# Reading the interface between a minibinder and a DsbA family protein

The starting design is a 70-residue minibinder that lays two helices against a DsbA family protein.

Target: MNDSSSARPAAVLDVWCELECADCRTALDDLRALRARYGDRLELRLRHFPLEKHKHAFAAAQAAEEAAEQGQAWPYIEAVLGRVEDLNRKGEPFLIEAARELGLDAEEFDTALIDGRHILIVDADQAEGKAIGVTGTPTYVIDGELLDGSKSQEGLRERIEEIADRLLAEQEA

Starting binder: QSAEREYLLEFHRAKRVELEEEIESLGEELERMEESGAPEEEYEEVKREYEVAKKRLVKQEVILAAVEAQ

Backbone model:
């Protein structure tokens, strides 16, 4: 009953973020550390929360969805957040350029940013975030606990690890 | 369904305005660069952006017309 590798439990970490947010860029080190520590036992899910004050955040969320459809969600997220100043300055042309640099289908990206195929998904994420109390980015949710990193990220990775460790131990017990 | 169509229409109409404003801004920048004798490389880069924006507007108009005809 107890071979955890064949029924491997997954803890889920929702990361409410947007790609024009410098605080989300800062969070990348913690996310990489969490992925390194837990592997596929901790599922990291991007949840869209474009901040209205950031002119290109909504378009970048659509682009992240397109990257996910092309199988490269997290590499794209990391590439854009690593160059948040370029997104701020250039807007959608930068989003398309970043896709091309990763070998993604840049023509399809251009189309996706114009034809609205992802706007309902982004809007639904934002509405859900507001409903559960997300007010800034990044905000983490794990096991129903909301951890607001928009003002300070100090100690949050450690808290996430405490919760993840408990969940994984409970599922294997 | 009707609420989703209205949201798509709102999105496409707003995108059209955004592209129209971008094209106007880039056109004005091209005029300033011509008057100032800007380096050829810089002028051609802005001109490429201008032409891309125009092509995107044409695509947007086709999409919007299709949604409005539904």
């Amino acid at each position: 009953m107890n071979d955890s590798s064949s029924a491997r439990p997954a803890a889920v970490l929702d990361v409410w973020c947007e790609l024009e947010c410098a605080d989300c860029r800062t969070a990348l080190d913690d996310l990489r550390a969490l992925r390194a520590r837990y592997g596929d036992r901790l599922e990291l899910r991007l949840r869209h929360f474009p901040l209205e004050k950031h002119k290109h955040a909504f378009a970048a969320a659509q682009a992240a969805e397109e990257a996910a459809e092309q199988g490269q969600a997290w590499p794209y997220i990391e590439a854009v957040l690593g160059r948040v100043e370029d997104l701020n300055r250039k807007g959608e042309p930068f989003l398309i350029e970043a896709a091309r640099e990763l070998g993604l289908d840049a023509e399809e990206f251009d189309t996706a940013l114009i034809d609205g195929r992802h706007i309902l998904i982004v809007d639904a994420d934002q509405a859900e975030g507001k409903a559960i109390g997300v007010t800034g980015t990044p905000t983490y949710v794990i096991d129903g606990e909301l951890l607001d990193g928009s003002k300070s990220q100090e100690g949050l990775r450690e808290r996430i690890e405490e919760i993840a460790d408990r969940l994984l131990a409970e599922q294997e017990a | 369904q009707s609420a989703e169509r209205e949201y798509l229409l709102e999105f496409h109409r707003a995108k059209r305005v955004e592209l129209e404003e971008e094209i106007e801004s880039l056109g004005e920048e091209l005029e300033r660069m011509e008057e100032s004798g800007a380096p050829e490389e810089e002028y051609e880069e802005v001109k490429r952006e201008y032409e891309v924006a125009k092509k995107r507007l044409v695509k947007q108009e086709v999409i919007l017309a299709a949604v409005e005809a539904q």

On the binder's helix 1, Glu4, Tyr7, Leu8 and Phe11 cover a patch formed by the target's Gly116, Ile119, Leu120 and Asp123. His12 hydrogen-bonds to the backbone of target Ile114, and Lys15 pairs with target Glu92, which also lies near the binder's like-charged Glu18. On helix 2, Arg56, Lys59, Gln60 and Ile63 surround Ile114. Arg56 forms salt bridges with Glu92 and Asp110, and Lys59 with Asp110.

All structures and binding changes here come from calculation, not experiment. Each variant is built on the best design so far, called the reference, and compared with it. Substitutions always refer to the binder.

## Helix 1 and the patch around Ile119

Q: What happens when Y7D is combined with Q60E?

A: Predicted affinity falls sharply. In the reference, Tyr7 lies against target Ile119, Leu120 and Asp123, and Gln60 against Ile114. The variant has no reliable pose. Adding two negative charges near an acidic surface may be unfavorable, but their effects cannot be separated.

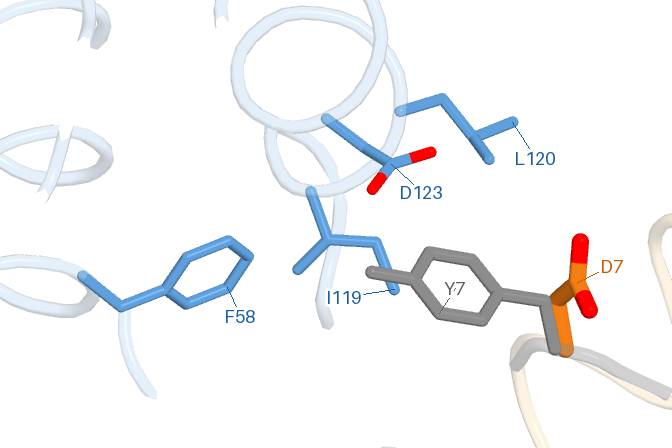
Y7D near target Ile119, Leu120 and Asp123, with the variant overlaid on the earlier pose (old side chain gray, new one orange, target residues blue). In every panel, a dashed line is a polar contact in that particular model; the text follows the consensus of the predictions, so the two can differ.

Q: How does the pair E4Y and F11I fare?

A: It is predicted to bind worse. Glu4 originally touches target Leu120, and Phe11 covers Gly116 and Ile119. The new contacts are too uncertain to read. A branched isoleucine may cover this patch less well than a flat ring, though Tyr4 could also contribute.

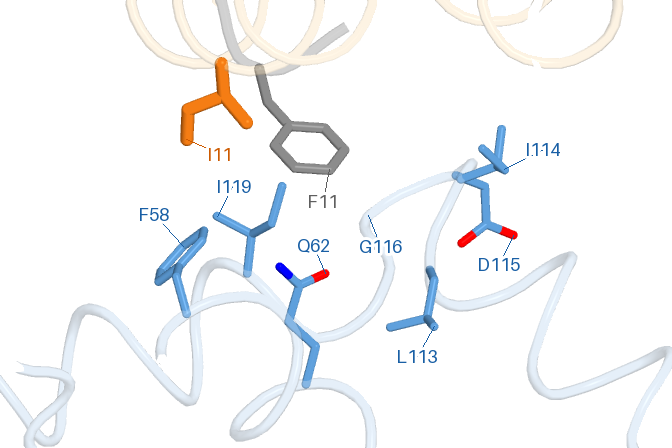
F11I beside target Ile114, Gly116 and Ile119.

Q: What about L8A with F11Q?

A: The calculation strongly disfavors them and finds no convincing placement. Leu8 and Phe11 both rest on target Ile119 in the reference, so shrinking one and making the other polar plausibly removes much of the hydrophobic cover.

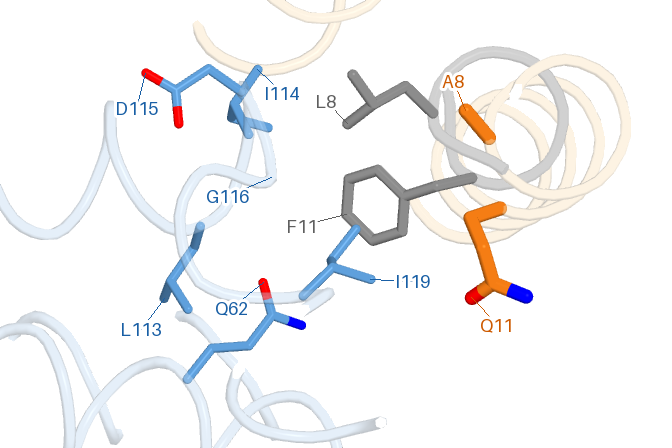
L8A and F11Q near target Asp115, Gly116 and Ile119.

## Helix 2 and the surface around Ile114

Q: What do Y7R and R56P do together?

A: They are predicted to weaken binding greatly, leaving the pose unresolved. Proline cannot make Arg56's salt bridges to target Glu92 and Asp110, and it tends to disrupt helices. That is a plausible cause, but this pair cannot tell us how arginine alone would do in Tyr7's place by Asp123.

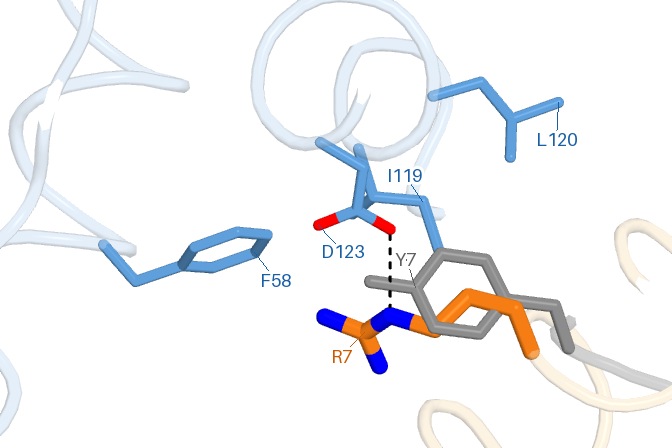
Y7R next to target Ile119, Leu120 and Asp123.

Q: What is the effect of K59R?

A: Predicted affinity falls. Lys59 pairs with target Asp110 while leaning on Ile114, and no dependable pose emerges with arginine. The charge is unchanged, so the bulkier tip may be a poorer fit.

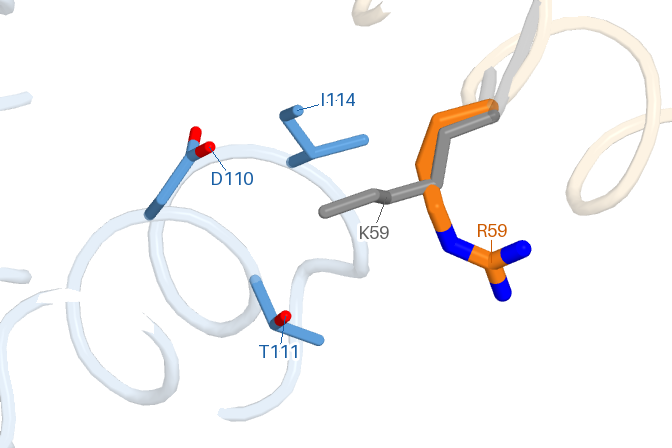
K59R near target Asp110, Thr111 and Ile114, with the variant overlaid on the earlier pose.

Q: And the opposite exchange at another position, R56K?

A: This variant is predicted to bind much worse. Arg56 reaches both target Glu92 and Asp110 and also touches Ile114. The variant cannot be placed with confidence, but a shorter lysine probably struggles to span both acids as arginine's broad guanidinium group does.

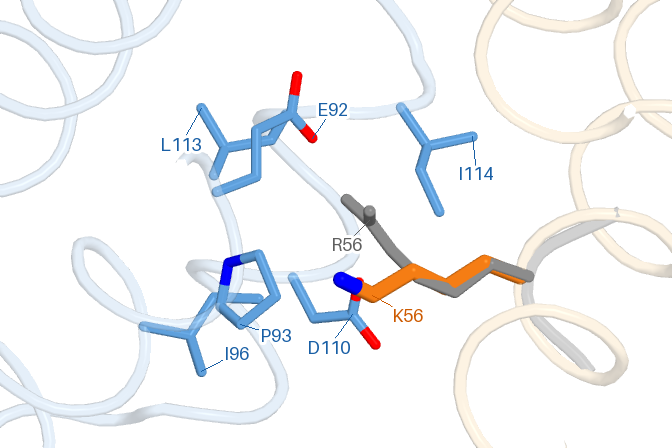
R56K among target Glu92, Asp110 and Ile114, with the variant superimposed on the earlier pose.

Q: What does I63F do?

A: Predicted affinity rises sharply. Ile63 touches target Ile114 and Asp115, and phenylalanine keeps these contacts while extending to Thr111. Nearby, Lys59 gains a hydrogen bond to Thr111. On helix 1, Phe11 reaches target Phe58, and Leu8 shifts from Ile119 to Gly116. The larger ring seems to fill available space and settle the wider interface. This variant becomes the reference.

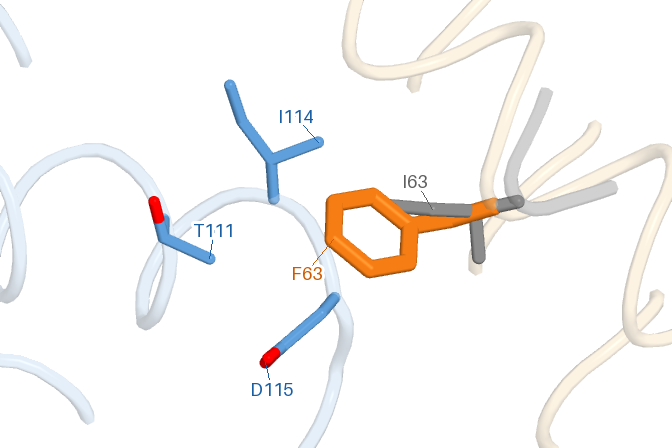
I63F beside target Thr111, Ile114 and Asp115.

## Across both helices

Q: How do E4M and K15N affect the design?

A: They are predicted to weaken binding. Met4 touches target Leu120 just as Glu4 does, but Asn15 gives up the salt bridge to Glu92 and only grazes Leu113 and Ile114. Phe11 also trades Phe58 for Gln62, while Tyr7 gains a hydrogen bond to Asp123. The missing charge pair is a likely cost, although it is not tested alone.

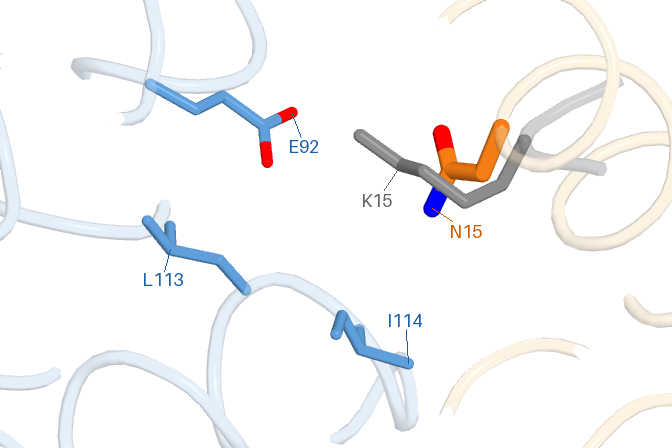
K15N near target Glu92, Leu113 and Ile114.

Q: What comes of E4D with F63V?

A: The calculation disfavors this pair. Asp4 still meets target Leu120. Val63 keeps Ile114 and Asp115 but falls short of Thr111, and Lys59's hydrogen bond to that residue disappears. This reverses gains seen with I63F and fits a preference for a large side chain at 63, though Asp4 may share the cost.

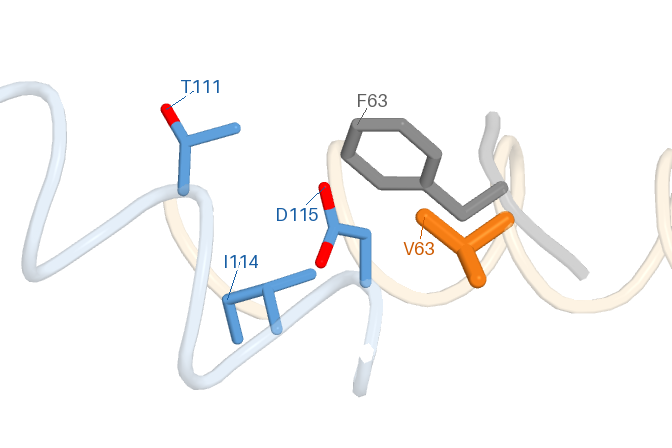
F63V against target Thr111, Ile114 and Asp115.

Q: Where does F11S plus Q60K lead?

A: Predicted affinity falls. Phe11 spans target Phe58, Ile114, Gly116 and Ile119 in the reference, whereas serine hardly reaches Ile119. Lys60 stays on Ile114 and adds a hydrogen bond to its backbone. Any benefit from that bond is apparently outweighed by the lost packing.

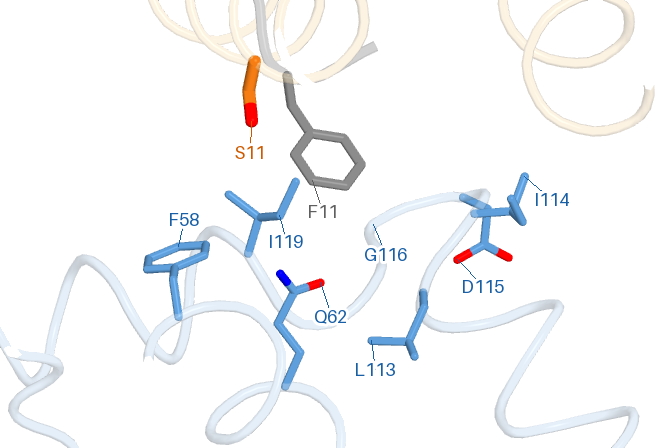
F11S facing target Phe58, Ile114, Gly116 and Ile119.

Q: What happens with F11R and K59E?

A: The variant is predicted to bind far worse, and has no trustworthy pose. Arg11 would bring a charge into the largely nonpolar patch under Phe11. Glu59 would replace the salt bridge to target Asp110 with repulsion. Either could account for the drop.

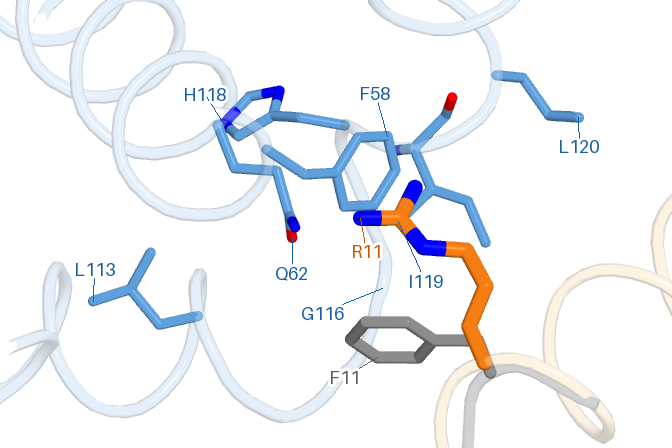
F11R near target Phe58, Gly116 and Ile119, with the variant overlaid on the earlier pose.

## The start of helix 1 and Asp123

Q: How does E6A fare alongside Y7R?

A: Predicted affinity rises, and this variant becomes the reference. Arg7 preserves tyrosine's packing on target Ile119 and Leu120 and forms a salt bridge with Asp123. A long, partly nonpolar stem with a charged tip suits such a mixed site. Position 6 makes no lasting target contact before or after, but alanine could help by stabilizing the helix or removing negative charge, so the credit stays with the pair. The result also points to Pro56 as the likelier problem in the earlier Y7R variant.

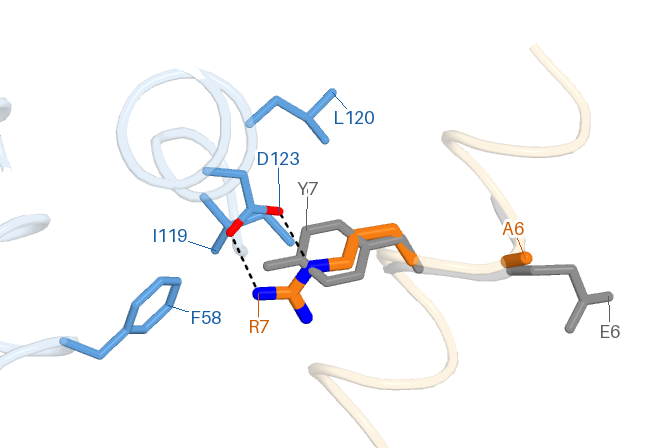
E6A and Y7R, with target Ile119, Leu120 and Asp123.

Q: What does R7S do?

A: It is predicted to weaken binding. Serine only brushes target Ile119, Leu120 and Asp123, losing both the packing and the salt bridge. This single substitution supports a role for Arg7, without separating length from charge.

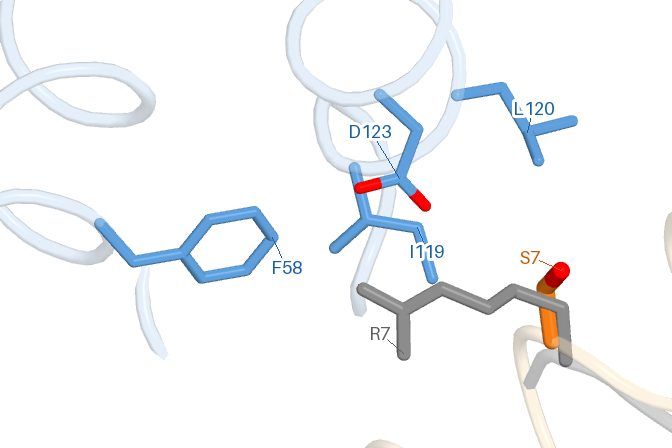
R7S opposite target Ile119, Leu120 and Asp123.

## Along the two helices

Q: What is the effect of E20Q, on helix 1?

A: Predicted affinity is about the same. Neither residue holds a contact with the target. Phe11 loses touch with target Phe58, which suggests that this particular contact is not essential.

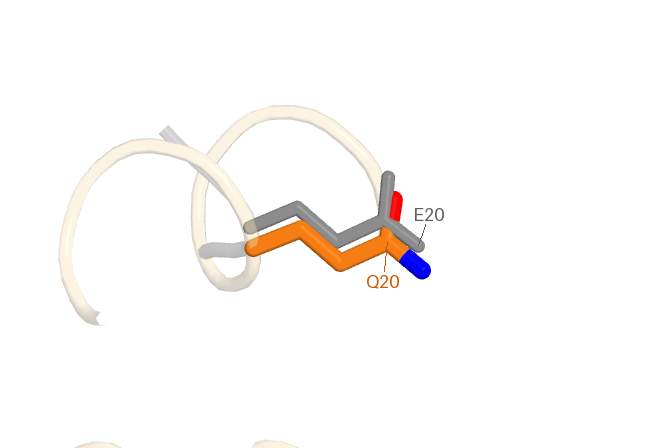
E20Q, with no target residue close enough to draw.

Q: And E42D, on helix 2?

A: The calculation shows no real preference. Shortening the side chain keeps its charge, and neither version engages the target.

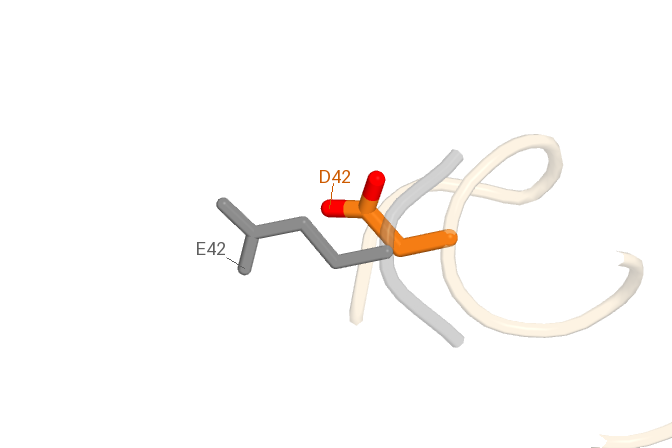
E42D, with no target residue nearby to show.

Q: What about the charge reversal R48E?

A: Predicted binding barely moves. Position 48 makes no steady target contact with either charge. Set beside R56K, this suggests that where a charge sits matters more than the binder's total charge.

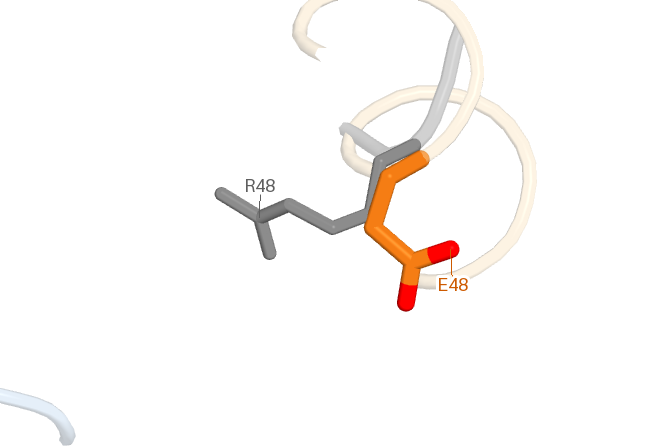
R48E, too far from the target for any of its residues to appear.

Q: How does F11I do when paired with K59Y?

A: This variant is predicted to bind worse, and it adopts a different pose. Ile11 leaves the Phe11 patch for target Ala127 and Glu128. Tyr59 abandons Asp110, Thr111 and Ile114, instead hydrogen-bonding to the backbone of Asp115 and lying on Gly116 and Ile119. Changing a contact residue on each helix at once may remove what holds the original alignment.

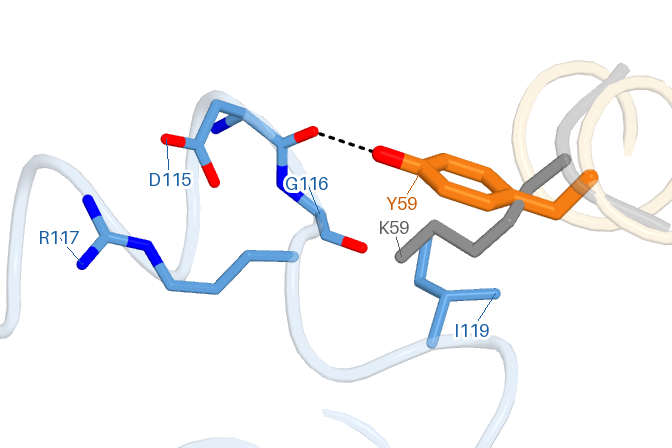
K59Y near target Asp115, Gly116 and Ile119, with the old binder overlaid on the new pose.

Q: What does L8M do?

A: Predicted affinity is essentially unchanged, so the reference stays. Leucine and methionine both rest on target Gly116 and Ile119 here, and their similar size and nonpolar character probably make them interchangeable.

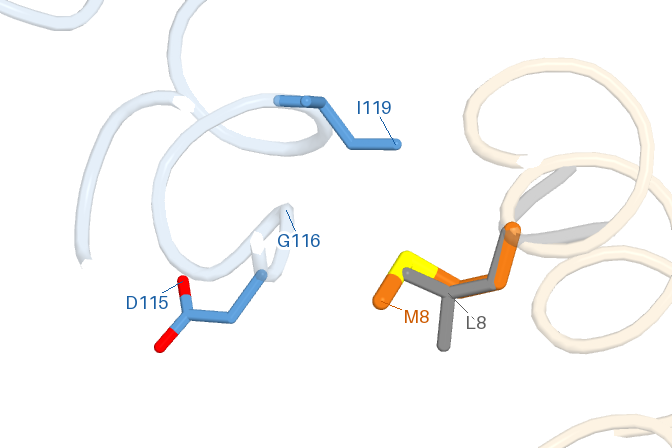
L8M beside target Asp115, Gly116 and Ile119.

## The whole interface

The best design carries E6A, Y7R and I63F. It has a confidently modelled interface and is predicted to bind far better than the start.

Final binder: QSAERARLLEFHRAKRVELEEEIESLGEELERMEESGAPEEEYEEVKREYEVAKKRLVKQEVFLAAVEAQ

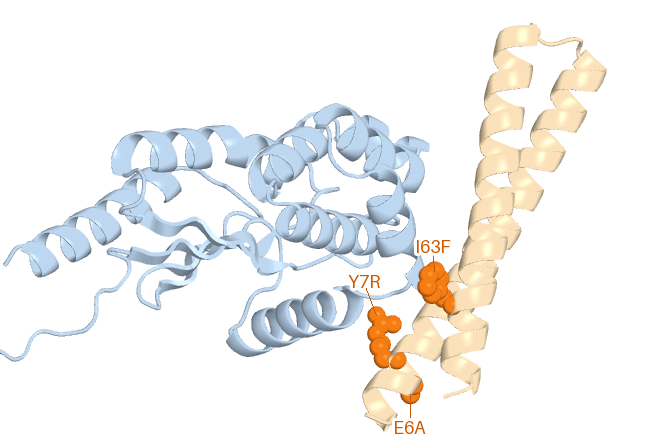
The final complex, with the target pale blue, the binder pale orange and the side chains that differ from the start as orange spheres.

Against this target, the predictions favor hydrophobic cover over Ile114, Gly116 and Ile119, bordered by positive charges that reach the surrounding acids. The clearest gain comes from phenylalanine at binder position 63, where it extends to Thr111. Phenylalanine also appears to suit position 11: every variant replacing it is disfavored, although each carries a second substitution. Position 8 accepts leucine or methionine.

Around that center, the predictions favor Arg56 between target Glu92 and Asp110, Lys59 by Asp110 and Thr111, and Arg7 lying across Ile119 and Leu120 to Asp123. Lys15 facing Glu92 is probably worth keeping too. Positions 20, 42 and 48 tolerate the substitutions tried.

The calculations argue against small side chains at 7, 11 and 63, and, less directly, against proline at 56 or new acids facing the target's own. They also warn against treating lysine and arginine as equivalent, since predicted affinity falls when they are exchanged at either 56 or 59.